# Reading the interface of a minibinder for a ParB N-terminal domain protein

The target is a ParB N-terminal domain-containing protein from the Bacillus cereus group, and the sequence used here may be just one domain of it. Its binding site is made mostly of loops, with some helical surface, and mixes charged and nonpolar side chains.

Target sequence: MLIDIQKIKVSDRIRKEFGNIEELANDIKENGLINPPVVTTEHELIAGERRLRACKHLNYQQIEVRVMSVRDYEHKLKIEIGENEHRKEFT

Starting design, a helical minibinder of 93 residues: MMEKLLKTLREAAKKSKKAFKKAFKIIIRYLRKQLKKNLSLEELYELKEFALKTDSILQEFLEDNIIDEELYKMAIQLFYARRKIDEKIKEKQ

The two are predicted to dock like this:
């Protein structure tokens, strides 16, 4: 799925340990984006920040991403562990 | 225990994809177990730091390897756990 690269939100990290972004960008330019970044349905980055940064370095306006629904996974998880989601709380 | 789990994950990342997956599953079980407890705000921030360090190791591993469906699922598992930690922190503020 192609999306506008500026719509991808990166939050709650991170580091300067991205290595040589220019080298990665050259590899992407030559070989393509083999492992696309992974995002939520709300376009929050799950994985692939180095690749995202490299694509921004290349001035790409759109990139291919893999969209994964956290809601579908959350539902599966609750079934597997049998967790009761209802709780009563005083405010 | 968090530091030992991180050390094991880093070492497993250097060995094989299979070793990494095994170590990562242990971390996910640990995160789920901790999230079932009534943790203090201090404990939640410690758990958040642990989850962020785990994510850093995962991101580096995903960059170096072909990502199969199991690794994608592991990435979403950790993302969900991090979101739950943030929700619990917000509830206590």
């Amino acid at each position: 799925m192609l999306i506008d690269i500026q719509k991808i939100k990166v939050s709650d990290r991170i580091r300067k340990e991205f290595g040589n972004i220019e080298e990665l960008a050259n590899d992407i330019k030559e070989n393509g984006l083999i492992n696309p970044p992974v995002v939520t349905t709300e376009h929050e980055l799950i994985a692939g920040e180095r690749r995202l940064r490299a694509c921004k370095h290349l001035n790409y306006q759109q990139i291919e991403v893999r969209v994964m629904s956290v809601r579908d996974y959350e539902h599966k998880l609750k079934i597997e562990i049998g967790e009761n989601e209802h709780r009563k709380e005083f405010t | 225990m968090m530091e030992k789990l991180l050390k094991t994950l880093r070492e497993a990342a250097k060995k094989s994809k299979k070793a990494f997956k095994k170590a990562f599953k242990i971390i996910i079980r640990y995160l789920r177990k901790q999230l079932k407890k009534n943790l203090s705000l201090e404990e939640l921030y410690e758990l958040k730091e642990f989850a962020l360090k785990t994510d850093s190791i995962l991101q580096e591993f995903l960059e170096d390897n072909i990502i199969d469906e199991e690794l994608y699922k592991m990435a979403i598992q950790l993302f969900y756990a991090r979101r739950k930690i943030d929700e619990k922190i917000k509830e206590k503020q």

Every structure and outcome here comes from computational prediction, with nothing measured in an assay. Each mutant is made from the best design so far and compared with it.

## 1. S56D

Q: Binder S56, in helix 3, only grazes target R15. What does S56D do?

A: Predicted affinity is about the same, so serine stays. The aspartate rests against target R15 without forming a salt bridge, which may be why the opposite charges bring no clear gain.

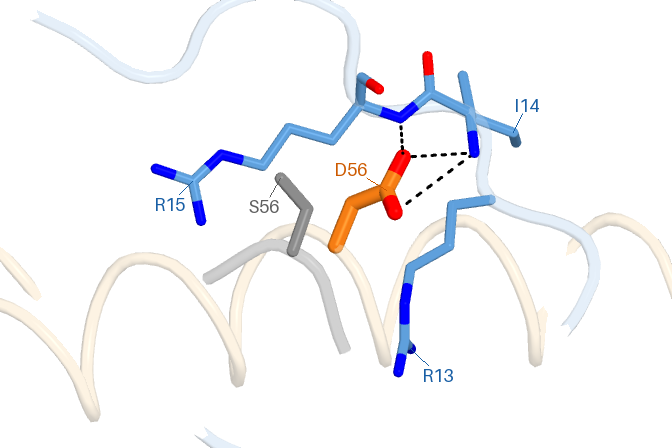
S56D beside target R13, I14 and R15, with the old side chain gray, the new one orange and target residues blue. The close-ups each come from a single predicted structure, whose polar contacts are dashed; only those that persist from model to model count as bonds in the text.

## 2. E69Q

Q: Binder E69, in helix 4, forms a salt bridge with target R66. How does the neutral substitution E69Q fare?

A: Binding is predicted to change little, and the substitution is not kept. Glutamine gives up the salt bridge and only brushes target M68, so the charge pair seems dispensable in this background.

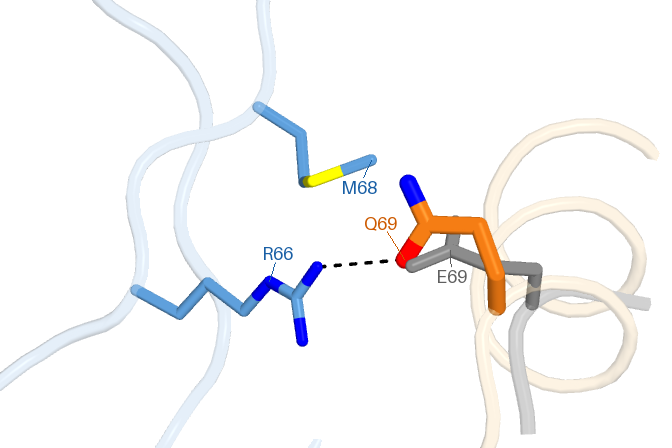
E69Q with target R66 and M68.

## 3. E63M

Q: Binder E63, in helix 3, lies against target R50 and pairs with its charge. What follows from E63M?

A: This mutant is expected to be a weaker binder. Its placement on the target is too uncertain to read new contacts from. Losing the acid beside an arginine is a plausible cause, but no more than that.

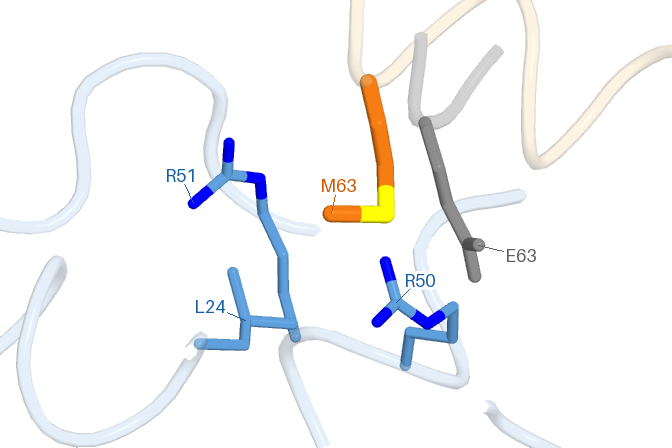
E63M with target L24, R50 and R51.

## 4. N65Q

Q: Binder N65, in the loop between helices 3 and 4, has marginal contact with target N35. Does N65Q change anything?

A: Expected affinity holds level, and asparagine stays. A backbone hydrogen bond to target N35 appears, but it may simply replace one to water.

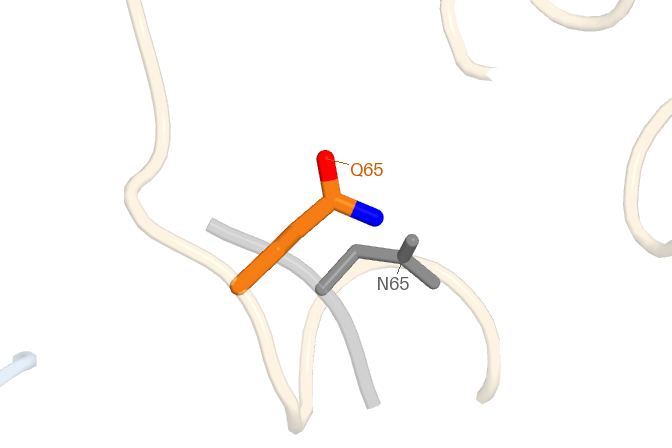
N65Q, with no target residue near enough to be drawn.

## 5. K73Q

Q: Binder K73, in helix 4, has no consistent contact with the target. What is the effect of K73Q?

A: K73Q is predicted to strengthen binding and is carried forward. The glutamine only skims target M68, so its contacts do not explain the gain. Removing a positive charge might help indirectly.

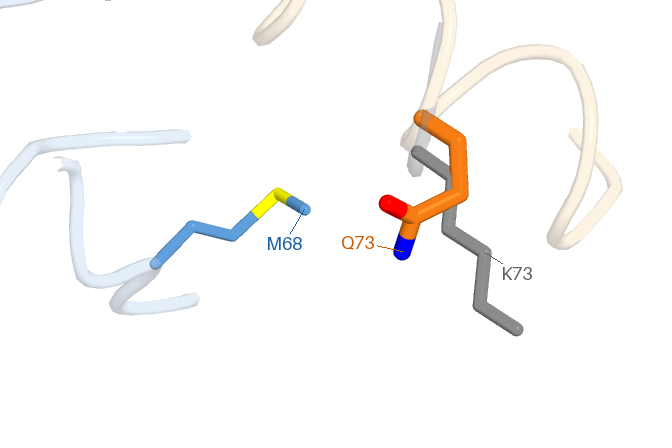
K73Q with target M68.

## 6. E69Q

Q: With K73Q in place, binder E69 still forms its salt bridge with target R66. What does E69Q do here?

A: Predicted affinity is lower. Glutamine keeps only a faint contact with target R66, and binder I76 loses its packing against target V70. The same substitution is neutral in mutant 2, which suggests that the value of this acid depends on its neighbors.

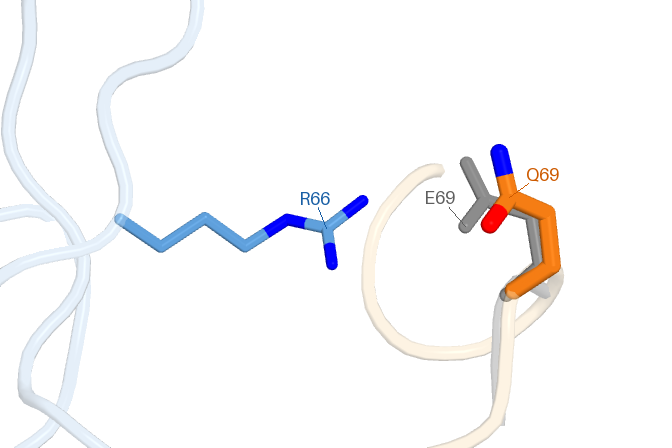
E69Q with target R66.

## 7. R32I

Q: Binder R32 reaches from helix 2 to hydrogen-bond with target Y73. How does R32I compare?

A: The mutant is predicted to bind more weakly. Isoleucine meets target L77 and I81, while binder K36 picks up target I81 and binder Q73 picks up target Y73. However, binder Q77 and Y80 come off target Y73, and binder Y80 loses its hydrogen bond to target E74. The new packing apparently cannot repay the disruption around the target tyrosine.

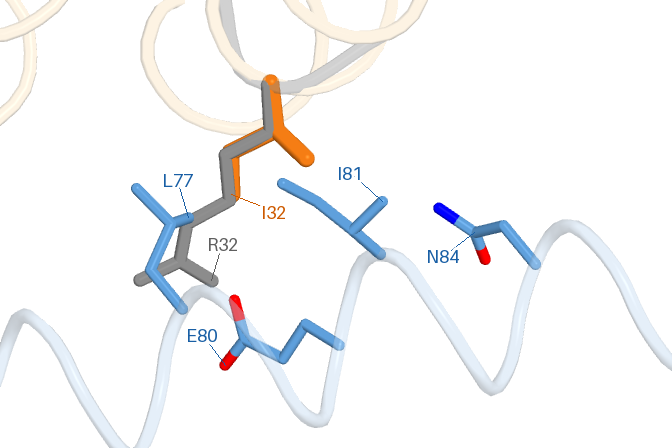
R32I, with the old binder laid onto the new pose, beside target L77, E80, I81 and N84.

## 8. Y72Q

Q: Binder Y72, in helix 4, sits against target V38, R66 and M68. What happens with Y72Q?

A: Y72Q is expected to reduce affinity. Glutamine still touches target R66 and M68 and adds a hydrogen bond to the arginine, but it misses target V38, and binder E69 loses its salt bridge. The ring probably supplies nonpolar coverage that an amide cannot.

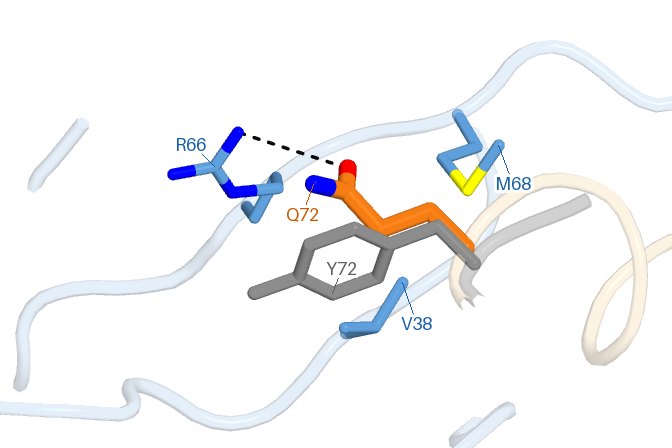
Y72Q with target V38, R66 and M68.

## 9. F79V

Q: Binder F79, in helix 4, covers target T40, E44, I46 and V70. What comes of F79V?

A: The substitution is predicted to weaken binding. Valine holds target I46 and V70 but not T40 or E44, and binder Y80 loses its hydrogen bond to target E74. Binder R83 gains a salt bridge to target E42 and contact with target V70, seemingly too little to replace the broad ring.

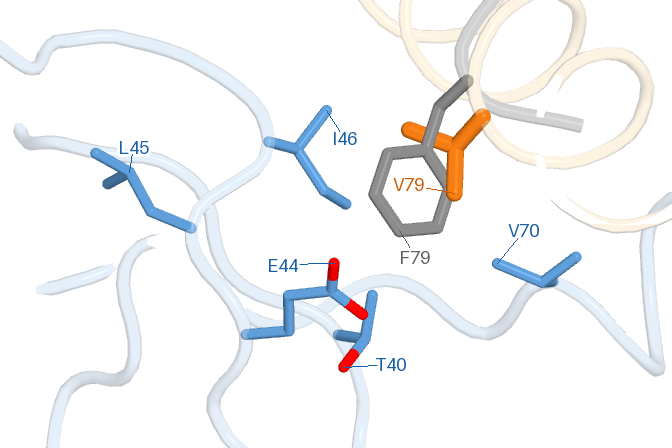
F79V with target T40, E44, L45, I46 and V70.

## 10. F79I

Q: Isoleucine is one carbon larger than valine. How does F79I do where the binder's ring meets target T40, E44, I46 and V70?

A: It too is expected to be a weaker binder. Isoleucine contacts only target I46, and the binder shifts. Binder L62 gains target A47 and binder R83 pairs with target E42, but binder Q59 loses target A47 and G48, and binder E69 loses its salt bridge. Both results suggest that this patch suits a flat ring better than a short, branched side chain.

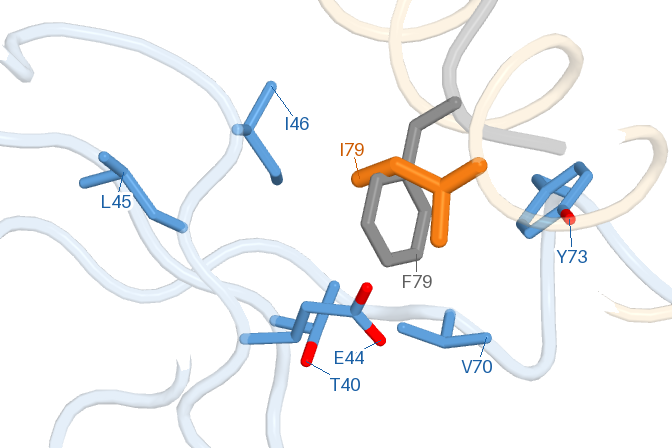
F79I with target T40, E44, L45, I46, V70 and Y73.

## 11. I76L

Q: Binder I76, in helix 4, nestles among target M68, V70 and Y73. What does changing to its isomer, I76L, do?

A: The mutant is predicted to bind more tightly and becomes the best design so far. Leucine touches the same residues, so the contacts alone give no reason. It may fit them more comfortably, and it generally favors a helix more than the β-branched isoleucine does.

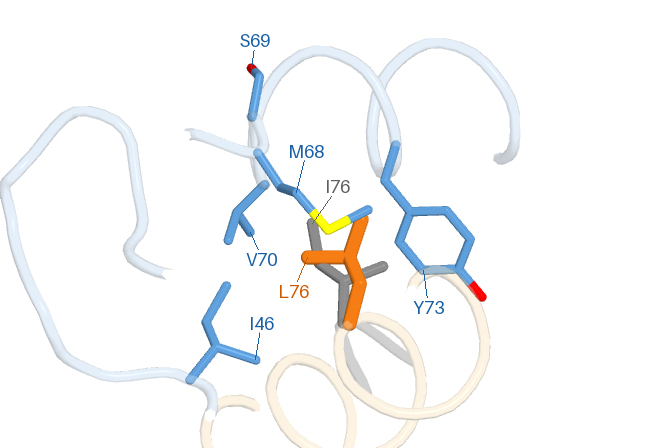
I76L with target I46, M68, S69, V70 and Y73.

## 12. L52H

Q: Binder L52, in helix 3, leans on target I14. How does L52H fare?

A: Predicted binding is essentially unchanged, and leucine is retained. Histidine makes no lasting target contact, which implies that the packing here contributes little in this design.

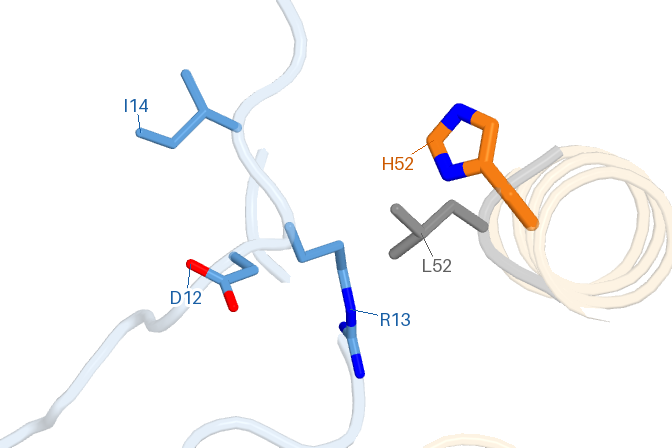
L52H with target D12, R13 and I14.

## 13. Q77M

Q: Binder Q77, in helix 4, lies against target Y73. What is the effect of Q77M?

A: Predicted affinity is far lower. Methionine contacts target L77 instead, binder F79 loses target V70, and binder Y80 loses its packing with target Y73 and E74. The nonpolar side chain may favor a new partner at the cost of the seating of helix 4.

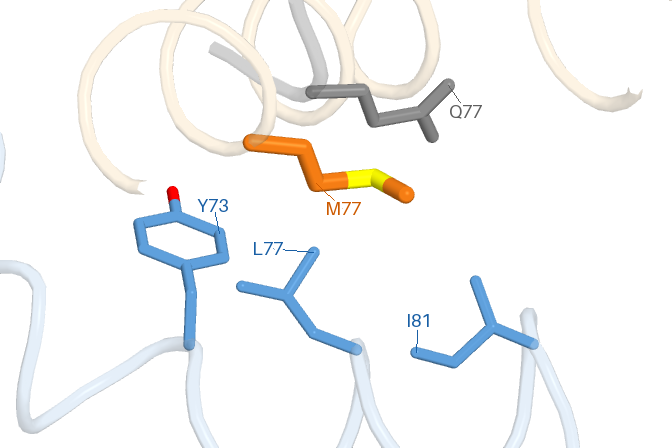
Q77M with target Y73, L77 and I81.

## 14. Y80I

Q: Binder Y80, in helix 4, spans target V70, Y73, E74 and L77. What does Y80I do?

A: Y80I is predicted to weaken binding. Isoleucine reaches only target V70 and Y73, and binder L76 slips off target V70, although binder Q77 gains a hydrogen bond to target Y73. The reach of tyrosine along the target helix is probably what is missed.

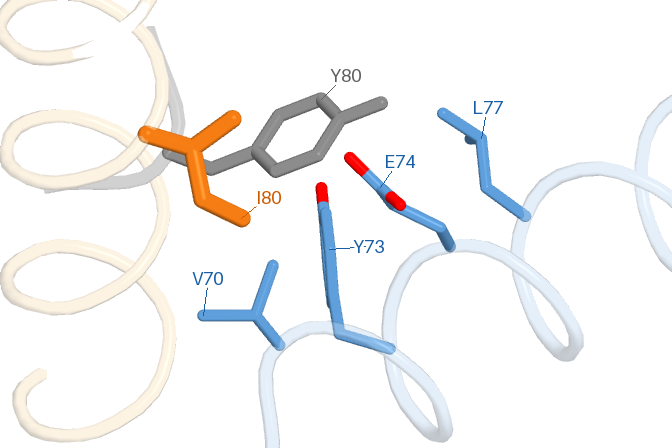
Y80I with target V70, Y73, E74 and L77.

## 15. Y72D

Q: Binder Y72 touches target V38, M68 and the positively charged R66. What happens when Y72D puts an acid there?

A: The result is expected to be a much weaker binder. Aspartate hardly reaches target R66. Binder R32, Q59 and F79 also lose contacts with target Y73, A47 and V70, respectively. As with Y72Q, lost nonpolar packing is the likely cause, here worsened by a shorter, charged side chain.

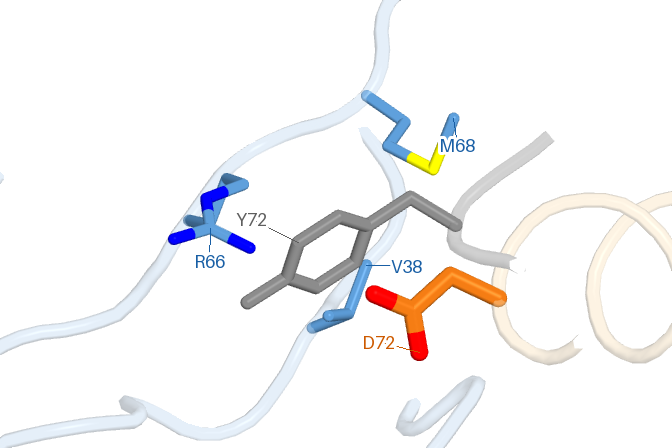
Y72D with target V38, R66 and M68.

## 16. K84E

Q: Binder K84, in helix 4, forms a salt bridge with target E74. How does K84E compare?

A: K84E is expected to reduce affinity sharply. Glutamate finds no stable partner, binder L76 and F79 lose target V70, and binder Y80 no longer rests on target E74. Repulsion between the acids plausibly loosens this whole stretch of helix.

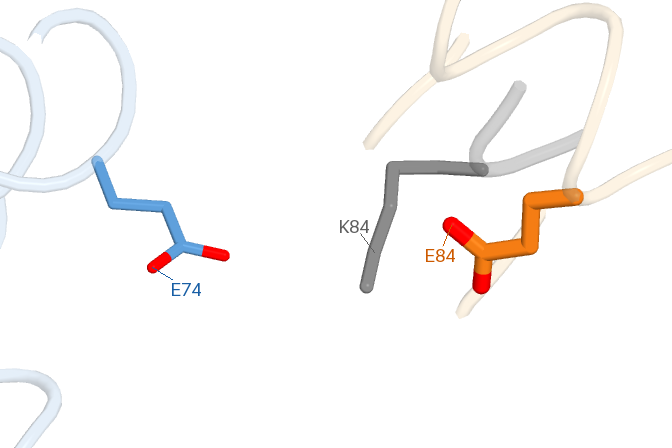
K84E with target E74.

## 17. I67T

Q: Binder I67, in the loop before helix 4, presses against target N35. What follows from I67T?

A: Predicted affinity is higher, and the substitution is kept. Threonine only brushes target N35, which binder I66 now contacts. Binder K48 gains a salt bridge to target D12 and binder L52 packs against the same residue, while binder Y72 gives up target R66 and M68. A smaller, more polar loop residue may let helix 3 settle closer to the target.

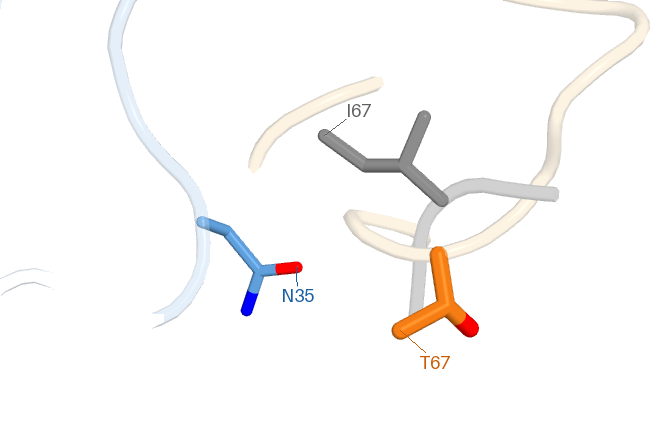
I67T with target N35.

## 18. L76Y

Q: Binder L76 sits among target M68, V70 and Y73. What does L76Y do?

A: This mutant is predicted to bind far more weakly. Tyrosine keeps those partners, adds target I46 and hydrogen-bonds to the backbone of target V70. Yet binder F79 loses target I46 and V70, and binder R32 loses its hydrogen bond to target Y73. The larger ring probably crowds its neighbors out.

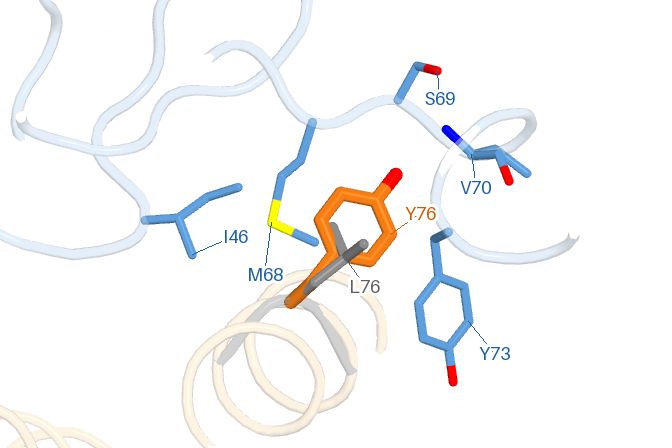
L76Y, with the old binder laid onto the new pose, beside target I46, M68, S69, V70 and Y73.

## The best design

The best design overall carries I67T + K73Q + I76L and is expected to be a much stronger binder than the start. Its interface is predicted with confidence.

Final sequence: MMEKLLKTLREAAKKSKKAFKKAFKIIIRYLRKQLKKNLSLEELYELKEFALKTDSILQEFLEDNITDEELYQMALQLFYARRKIDEKIKEKQ

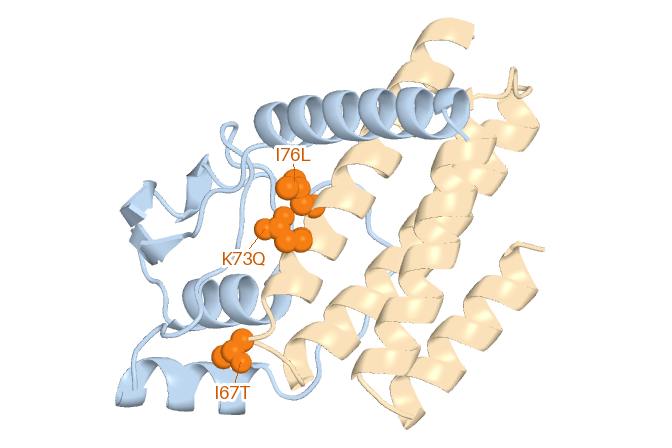
The whole final complex, with the target pale blue, the binder pale orange and the side chains that differ from the start as orange spheres.

## What this target wants from a binder

The predictions favor an interface carried by binder helix 4. They prefer aromatic rings at binder position 72, over target V38; at 79, across target T40, E44, I46 and V70; and at 80, along the target helix from V70 to L77. Between these, binder position 76 does best with leucine, ahead of isoleucine or the bulkier tyrosine.

Around that core, the predictions favor polar side chains: binder R32 and Q77 at target Y73, a positive charge at binder 84 for target E74, and an acid at binder 63 near target R15 and R50. An acid at binder 69, facing target R66, matters once K73Q is present. Glutamine at binder 73 and threonine at binder 67 are preferred despite scant direct contact, while the substitutions tried at binder 52, 56 and 65 make little difference.

The predictions argue against shrinking the aromatic residues, overfilling binder position 76, facing target E74 with an acid, or making binder 32, 63 or 77 nonpolar. A new contact at one position has to be weighed against what its neighbors lose, especially on target V70 and Y73.